Side-chain replacements in an antibody Fv against a WGR domain-containing protein

The target was a WGR domain-containing protein from Bacteria candidate phyla, possibly just one domain of it: MFQQLNEFRYKAKTGKDYIIYFLKFFPSPNKKNEYIIKYQIRTGDKDLVWYGRASKSVASSLFNKKIKKGEDFEEDFKKLFVYLIKKGLDKGFEETNIEFVFSQDGSIVKQKWSG

The starting antibody Fv, with residues numbered sequentially along each chain, was: VH: QVQLQESGPGLVKPSETLSLTCTVSGSIDDDYSWHWVRQPPGKGLEGLGVIRSKRFINYNSALMSRVTISKDNSKSQVSLKMSSLTAADTAVYYCAREDSRTSMDVWGQGTTVTVSS VL: DIQMTQSPSSLSASLGDRVTISCSASQGIYNALNWYQQKPDGTVKLLIYYTSSLHSGVPSRFSGSGSGTDYTLTISSLQPEDIATYYCQQDLLYPYTFGGGTKLEIK

In silico complex, binder last:
């Protein structure tokens, strides 16, 4: 499971192959208790950079039967974000420099990476 | 408290291959990325490339035909090979660790390489 | 590749001065900007990561700011041990690239 979160191959439902890399996990400079996770997604001759943004309290409210909550927020956030990455790639999303903001109500907003 | 130590030849002839080793006193597993950076005399820092794993290696595009970076976890070593040396490759060579939570947070002391006939 | 430009290339200031060093990127880098200190003996240390986050053990007189393409390192009160060359670096995209450096000297 840990290797499946940090570096792995993924064949999307579109038939396209990807290599998924965890790059960084760090606190947001803009908000207390908010964290940012950075992944690189390589396909063919290009790379996509996708970010996740969530607070610790929000991330724990988003877990469900598909993503079992653990003891470490960073690992839990990786599990949640990898699940989201796979879903996005299955739908054919290939935008780069984007972020996904995870809200307490369980909604996820995709927008341009804001820093 | 991790420490990085570069080692290799101080003097190398043109057209030969440079081999440098970075020995790490701490964890070298795939949680970190390992960089090679050089500095020609009187000039700035130039990144040569990075390795995290066999499947995560990136090179400086201007140098990628001549540079190979590898990692040996059993020896706690990161290696640089650079072929077809010229006098322009004379520099201090550093290795550095990149932490996913910060950046290149631990650097070696650097090793001087002179390319001269 | 993302090009990083530092100014000034060298700077001379008095002890206690407020010192400002600028770094400009060839495209927006979304705060993925780090600062390093290289002492005269060649020792390199991380000062600031992600624009404004102070690395452990770095004195509070160092600070960073900026957004988009334009970033700044500030030393609020210059000390003798701050004699060094300072480098910015973007880590948005590989290859990571450095600015040309700013050599800081004490008058």
């Amino acid at each position: 499971m840990f290797q499946q979160l940090n570096e792995f191959r993924y064949k999307a439902k579109t038939g396209k192959d990807y290599i998924i890399y965890f790059l960084k996990f760090f606190p947001s400079p803009n908000k207390k208790n908010e964290y940012i996770i950075k992944y690189q997604i390589r396909t063919g001759d290009k790379d996509l950079v996708w970010y996740g943004r969530a607070s610790k309290s929000v991330a724990s409210s988003l877990f469900n039967k598909k993503i079992k909550k653990g003891e470490d927020f960073e690992e839990d956030f990786k599990k949640l974000f990898v699940y989201l990455i796979k879903k996005g790639l299955d739908k054919g999303f290939e935008e780069t420099n984007i972020e996904f903001v995870f809200s307490q109500d369980g909604s996820i907003v995709k927008q341009k990476w804001s820093g | 408290q991790v420490q990085l130590q570069e080692s290799g030849p101080g003097l190398v002839k043109p057209s030969e291959t440079l081999s440098l080793t970075c020995t790490v006193s701490g964890s070298i597993d795939d949680d970190y990325s390992w960089h090679w950076v050089r500095q020609p005399p009187g000039k700035g820092l130039e990144g040569l490339g990075v390795i995290r794993s066999k499947r995560f290696i990136n090179y400086n595009s201007a140098l990628m035909s001549r540079v190979t970076i590898s990692k040996d976890n059993s020896k706690s070593q990161v290696s640089l090979k650079m072929s077809s040396l010229t006098a322009a490759d004379t520099a201090v060579y550093y290795c550095a660790r990149e932490d996913s939570r910060t950046s290149m947070d631990v650097w070696g002391q650097g090793t001087t390489v002179t390319v001269s006939s | 590749d993302i090009q990083m430009t530092q100014s000034p290339s060298s700077l001379s200031a008095s002890l206690g001065d407020r010192v400002t060093i600028s770094c400009s990127a060839s495209q927006g880098i979304y705060n993925a900007l780090n600062w390093y200190q290289q002492k005269p003996d060649g020792t390199v240390k991380l000062l600031i990561y992600y624009t404004s986050s102070l690395h452990s053990g770095v004195p509070s007189r160092f600070s960073g700011s900026g957004s988009g393409t334009d970033y700044t390192l500030t030393i609020s009160s210059l000390q003798p041990e701050d004699i060094a060359t300072y480098y910015c670096q973007q880590d948005l995209l590989y290859p990571y690239t450095f600015g040309g450096g700013t050599k800081l000297e004490i008058k």

Every structure and outcome below was computed rather than measured, so the effects are plausible predictions that remain unverified.

The first candidate, heavy-chain D31L + S100D + light-chain Y50F, was predicted to bind worse than the starting design. It traded an acid for a hydrophobic side chain in CDR-H1, added an acid to CDR-H3 and removed a hydroxyl from CDR-L2. Neither this candidate nor the starting design could be placed reliably on the target, so no contact explained the difference. The starting design remained the parent sequence, meaning the best so far and the base for the next replacements.

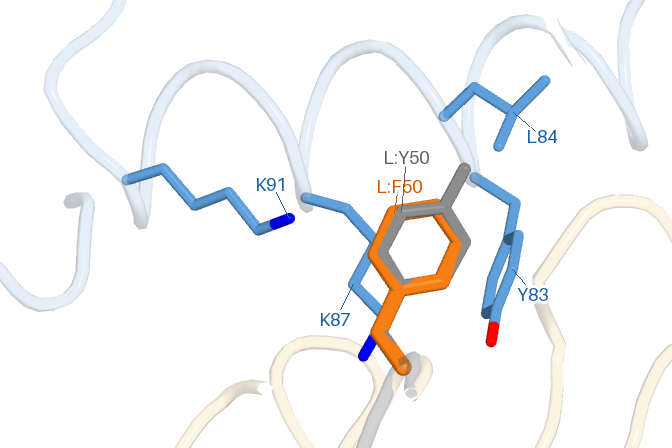
Light-chain Y50F near target Y83, L84, K87 and K91, with the old binder laid onto the new pose, the old side chain in gray, the new one in orange and target residues in blue. Dashes in these pictures mark polar contacts in a single prediction; the description keeps to bonds found in a majority of the models.

With heavy-chain R101F + light-chain D91L, computed binding went down. Both replacements exchanged a charge for a hydrophobic group, one in CDR-H3 and one in CDR-L3. Such groups generally help only when they find a matching surface to bury against, and here no dependable binding arrangement emerged. The pair was dropped.

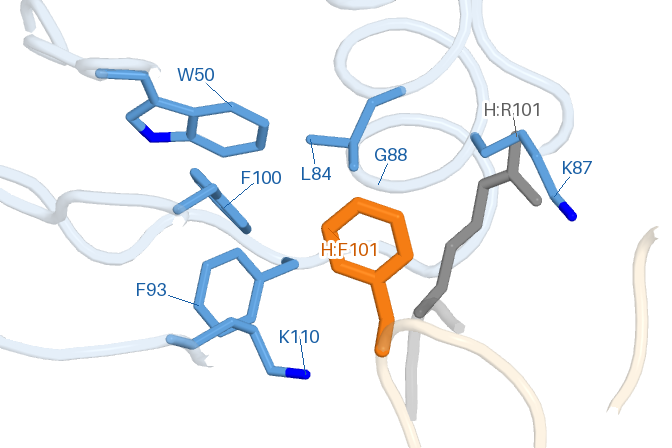
Heavy-chain R101F with target W50, L84, F93 and F100, the old binder superimposed on the new pose.

Heavy-chain R101S + light-chain Y50I was predicted to bind more weakly than the parent sequence. A long, positive CDR-H3 side chain became small and polar, while the CDR-L2 ring became a branched aliphatic group. The Fv's position was still uncertain, leaving no structural explanation, and neither replacement was kept.

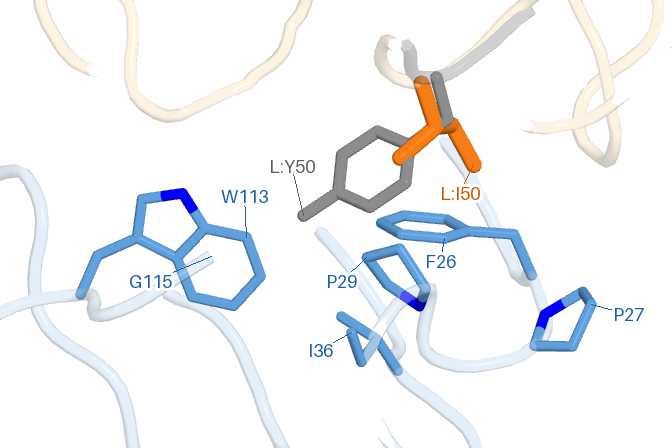
Light-chain Y50I with target F26, P27, P29 and I36.

The candidate carrying heavy-chain R55S + D99G + light-chain Y96W was predicted to bind worse and was set aside. It removed a positive charge from CDR-H2, put a flexible glycine in place of a CDR-H3 acid and enlarged a ring in CDR-L3. Without a trustworthy model of the complex, the loss could not be traced to any one of them.

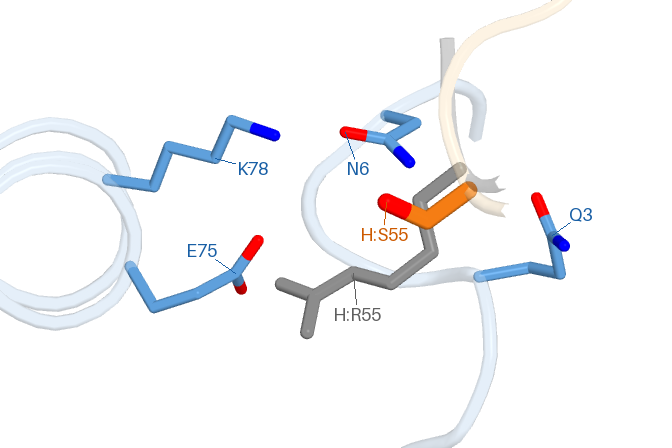
Heavy-chain R55S with target Q3, N6, E75 and K78, the old binder overlaid on the new pose.

For heavy-chain S53H + R101T + light-chain Y94G, computed binding went up, and the Fv now took a well-defined position on the target. Heavy-chain H53, in CDR-H2, lay against target E7 and hydrogen-bonded to it. Heavy-chain T101, in CDR-H3, rested against target F26. Light-chain G94, in CDR-L3, had no lasting contact with the target.

Histidine can donate a hydrogen bond to a carboxylate, and threonine offers a small nonpolar surface to an aromatic ring. Removing the bulky arginine and tyrosine may also have let the loops approach more closely. Phenylalanine and serine at heavy-chain 101 had come with different partners, however, so threonine could not be singled out as the cause. All three replacements entered the parent sequence.

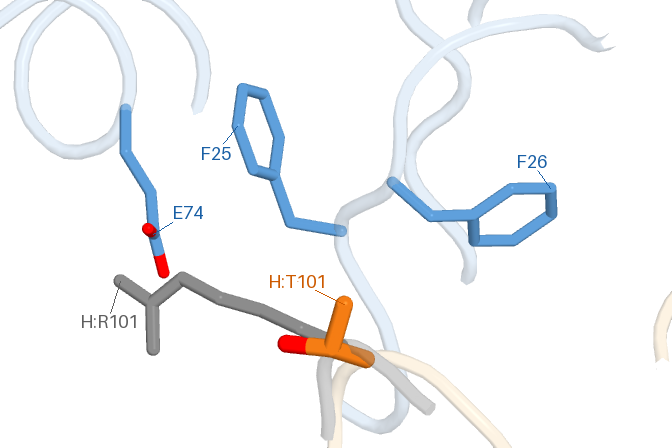
Heavy-chain R101T with target F25, F26 and E74.

Light-chain Y50S, made alone, was predicted to bind far more weakly than the new parent sequence. This CDR-L2 tyrosine had nestled against target F26, P29 and I36, a hydrophobic patch well suited to a broad ring. With serine, the complex lost its defined arrangement. Serine retains a hydroxyl but cannot cover that patch, which suggested that the ring was the important part. The earlier phenylalanine and isoleucine variants did not test this, since they came with other replacements in a poorly positioned Fv. The tyrosine stayed.

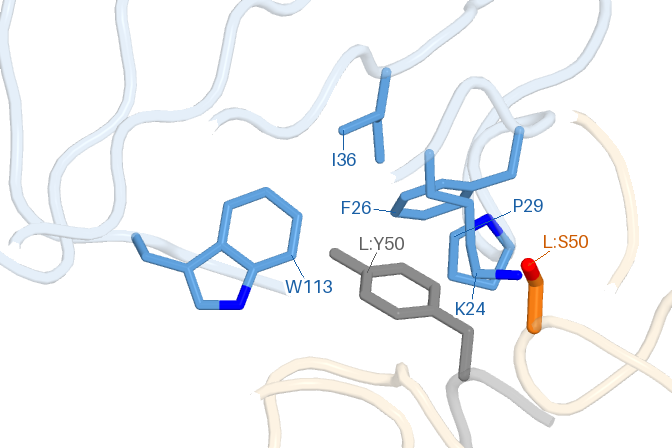
Light-chain Y50S with target K24, F26, P29, I36 and W113.

Computed binding fell sharply with light-chain S52N + L92S. In the parent sequence, light-chain S52 in CDR-L2 had only grazed target P29 and N30, while light-chain L92 in CDR-L3 had hydrogen-bonded through its backbone to target K38. The candidate could not be docked with confidence and was discarded. Serine has the same backbone groups as leucine, so the leucine side chain may have helped hold the loop in place, although the new asparagine could also have been responsible.

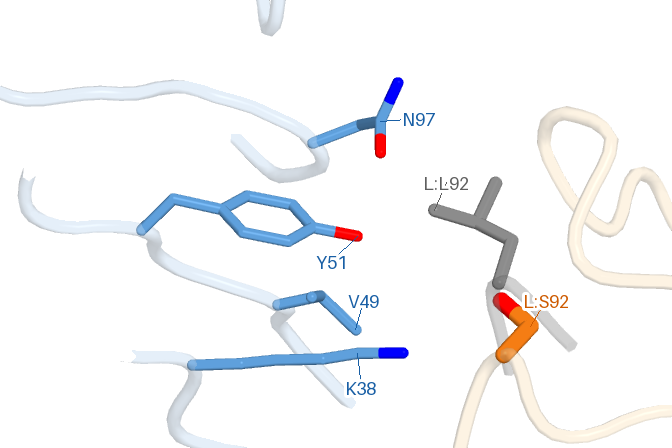
Light-chain L92S with target K38, V49, Y51 and N97.

Heavy-chain R52K + S103A + light-chain L93S was predicted to bind much worse. Heavy-chain R52 in CDR-H2 had hydrogen-bonded to the backbone of target F22, heavy-chain S103 in CDR-H3 had brushed target K24, and light-chain L93 in CDR-L3 had leaned on target V49. Afterwards the Fv had no clear placement. Lysine keeps the charge of arginine but lacks its flat array of hydrogen-bond donors, and serine gives up the hydrophobic bulk that suits a valine. Either loss could have mattered, but the three replacements were not separated, and none was carried forward.

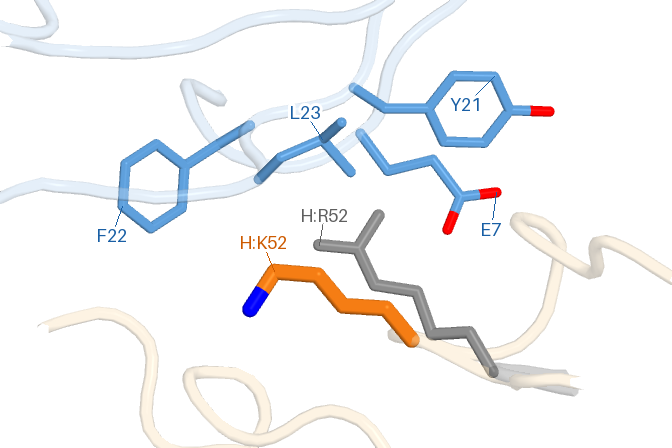
Heavy-chain R52K with target E7, Y21, F22 and L23.

The single replacement heavy-chain I57D sent computed binding steeply down and left the binding geometry unresolved. The contacts did not explain this, because the CDR-H2 isoleucine had not touched the target consistently. It may have supported the shape of its loop in a way that a short, charged aspartate could not. The parent sequence kept isoleucine.

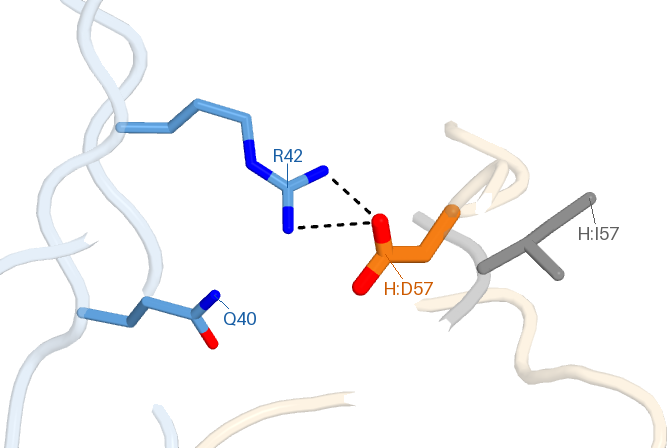
Heavy-chain I57D with target Q40 and R42.

Heavy-chain S100W was predicted to bind far more weakly. This CDR-H3 serine had sat against target F22 and formed a backbone-to-backbone hydrogen bond with target F25. Such a bond draws two main chains close together, probably leaving too little room for tryptophan, however attractive the nearby aromatic rings might look. The candidate had no reliable bound arrangement, and serine was retained.

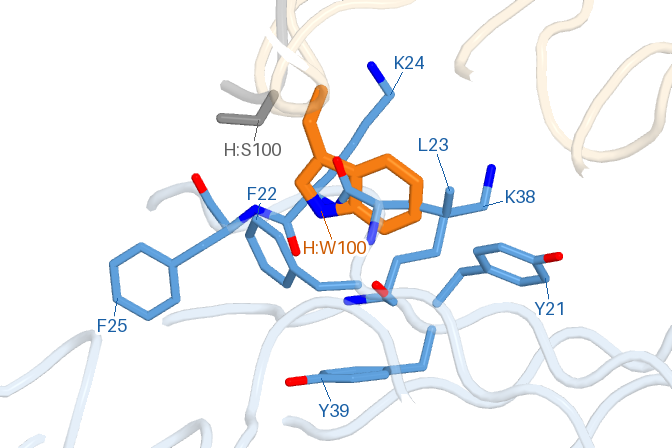
Heavy-chain S100W with target F22, L23, K24 and F25, the variant laid onto the earlier design's pose.

With heavy-chain D99E, the Fv was predicted to bind much worse. The CDR-H3 aspartate had used its backbone to hydrogen-bond to target K24, whereas the glutamate version could not be positioned with any certainty. The charge was unchanged and the side chain only one methylene longer, so that contact alone did not account for the loss. One possibility was that the shorter acid helped set the loop's conformation. Aspartate stayed.

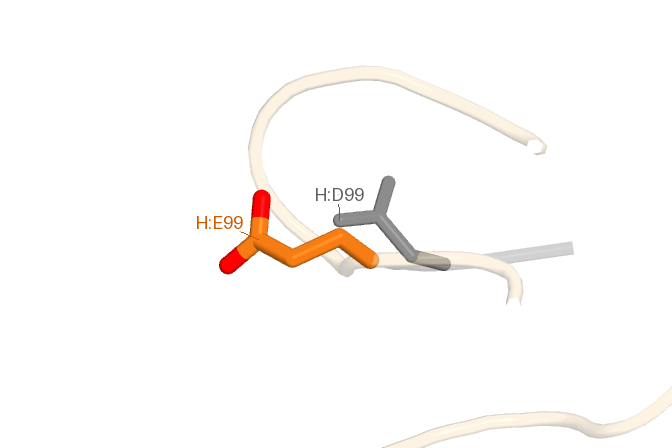
Heavy-chain D99E, with no target residue near enough to be drawn.

Light-chain Y30F + L93I was predicted to bind more tightly and became the parent sequence. In CDR-L1, light-chain Y30 had lain against target N97, W113, S114 and G115, with a hydrogen bond to the W113 backbone. Phenylalanine gave up that bond and shifted to target Y51, I98 and E99 while still touching W113. In CDR-L3, light-chain I93 kept the leucine's contact with target V49 and also reached target D47. Losing the hydroxyl may have freed the ring to settle on a more hydrophobic surface, but the gain belonged to the pair.

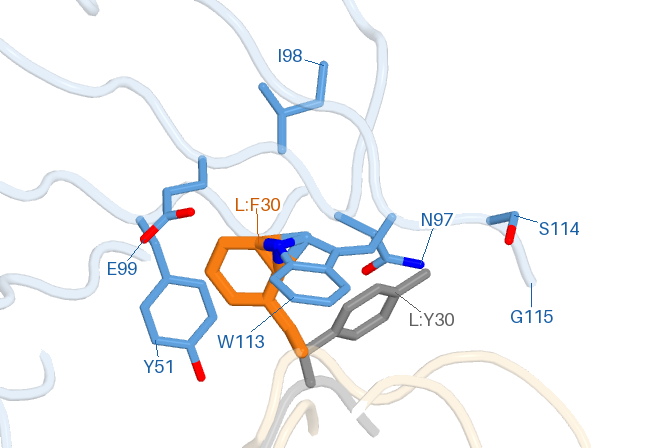
Light-chain Y30F with target Y51, N97, I98, E99 and W113.

Computed binding rose with heavy-chain D31M + H53S, and both were kept. In CDR-H1, heavy-chain D31 had made no persistent contact, whereas methionine reached target N6 and F22, its long, nonpolar side chain being a reasonable partner for the phenyl ring. Heavy-chain 53 returned to its original serine, which lost the histidine's packing against target E7 but still hydrogen-bonded to it. Histidine was therefore not needed to hold the modelled complex together in this background.

Next door, heavy-chain R52 gained a salt bridge with target E7, a hydrogen bond to the backbone of target N6 and contact with target Y21, perhaps because the smaller serine made room. Farther away, light-chain L92 lost contact with target Y51. Neither replacement could take the credit alone.

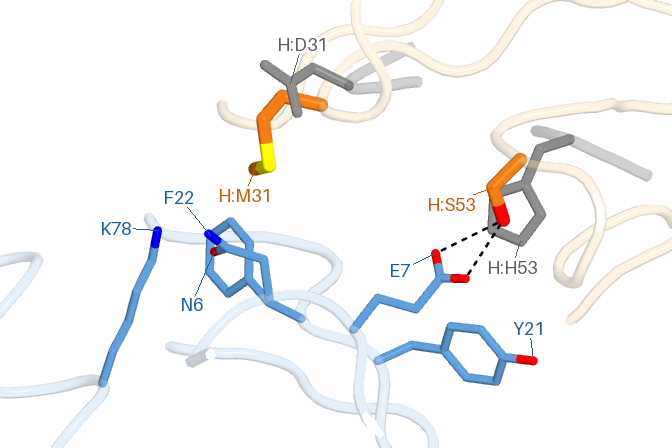
Heavy-chain D31M + H53S with target N6, E7, Y21, F22 and K78.

Heavy-chain N58R was predicted to bind better and joined the parent sequence. The CDR-H2 asparagine had hydrogen-bonded to target R42. Arginine instead lay against R42 and formed a salt bridge with target D47. This brought two positive charges close together, but arginines can stack, especially beside an acid, and the salt bridge probably outweighed the repulsion. Heavy-chain F56 also gained contact with target Q40, and light-chain L92 touched target Y51 again.

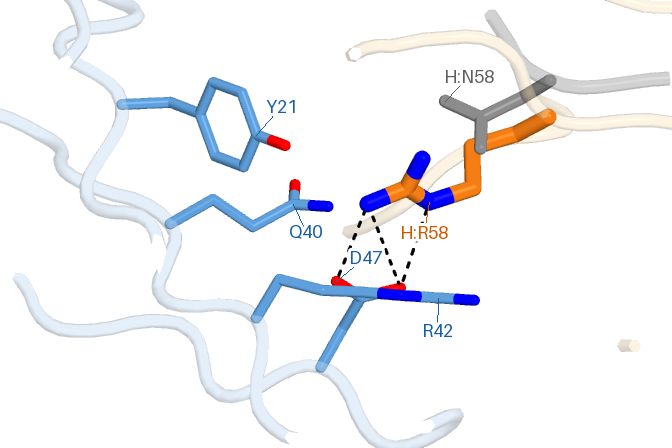
Heavy-chain N58R with target Y21, Q40, R42 and D47.

Light-chain F30M was predicted to bind more tightly and was kept. In the parent sequence as it then stood, the CDR-L1 phenylalanine touched only target Y51 and W113. Methionine held on to both and also reached target N97, I98 and E99. Taken together, the tyrosine, phenylalanine and methionine variants suggested that this site needed neither a hydroxyl nor a ring, and that a flexible nonpolar chain followed its contours better.

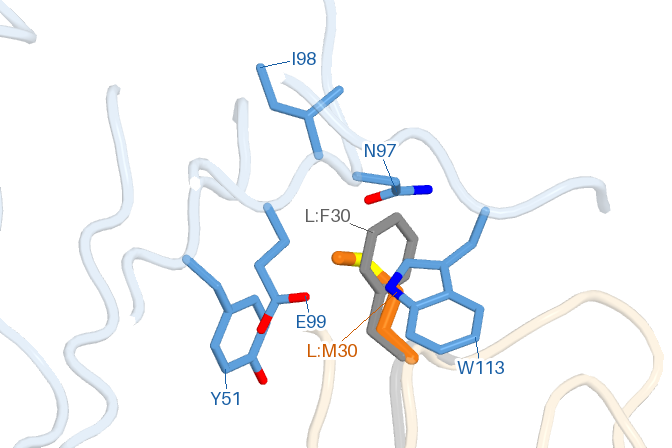
Light-chain F30M with target Y51, N97, I98, E99 and W113.

That candidate was the best overall and was predicted to bind far better than the starting design, from which it differed by heavy-chain D31M + N58R + R101T and light-chain Y30M + L93I + Y94G.

Its sequence was: VH: QVQLQESGPGLVKPSETLSLTCTVSGSIDDMYSWHWVRQPPGKGLEGLGVIRSKRFIRYNSALMSRVTISKDNSKSQVSLKMSSLTAADTAVYYCAREDSTTSMDVWGQGTTVTVSS VL: DIQMTQSPSSLSASLGDRVTISCSASQGIMNALNWYQQKPDGTVKLLIYYTSSLHSGVPSRFSGSGSGTDYTLTISSLQPEDIATYYCQQDLIGPYTFGGGTKLEIK

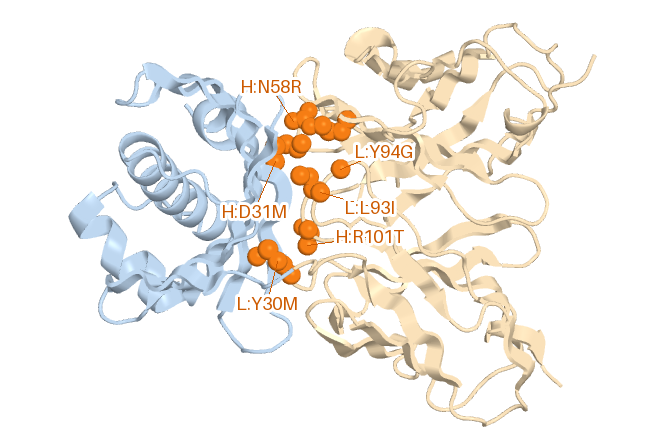
The whole final complex, with the target in pale blue, the binder in pale orange and the side chains that differ from the start as orange spheres.

Against this target, the predictions favored hydrophobic side chains matched to several separate patches. These were an aromatic ring at light-chain 50 for target F26, P29 and I36, a flexible methionine at light-chain 30 for the surface around target Y51 and W113, and aliphatic residues at light-chain 92 and 93 for target V49. Heavy-chain M31 covered target N6 and F22, while heavy-chain F56, which was never varied, covered target Y21, L23 and Q40.

Around those patches, the predictions favored complementary charges. Heavy-chain R52 and R55 paired with target E7, joined by a small hydrogen-bonding residue at heavy-chain 53. Heavy-chain R58 paired with target D47, and heavy-chain E98 with target K24. Of these, only R58 was tested by itself. Backbone hydrogen bonds completed the interface, linking heavy-chain D99, S100 and T102 to target K24 or F25, and light-chain D91 and L92 to target K38.

The predictions argued most clearly against bulk at heavy-chain 100, a longer acid at heavy-chain 99, aspartate at heavy-chain 57 and a small polar residue at light-chain 50. Lysine at heavy-chain 52 and serine at light-chain 92 or 93 were also suspect, though each was tried only in combination. Even where a side chain made little direct contact, computed binding could depend heavily on it, probably through the shape of its loop.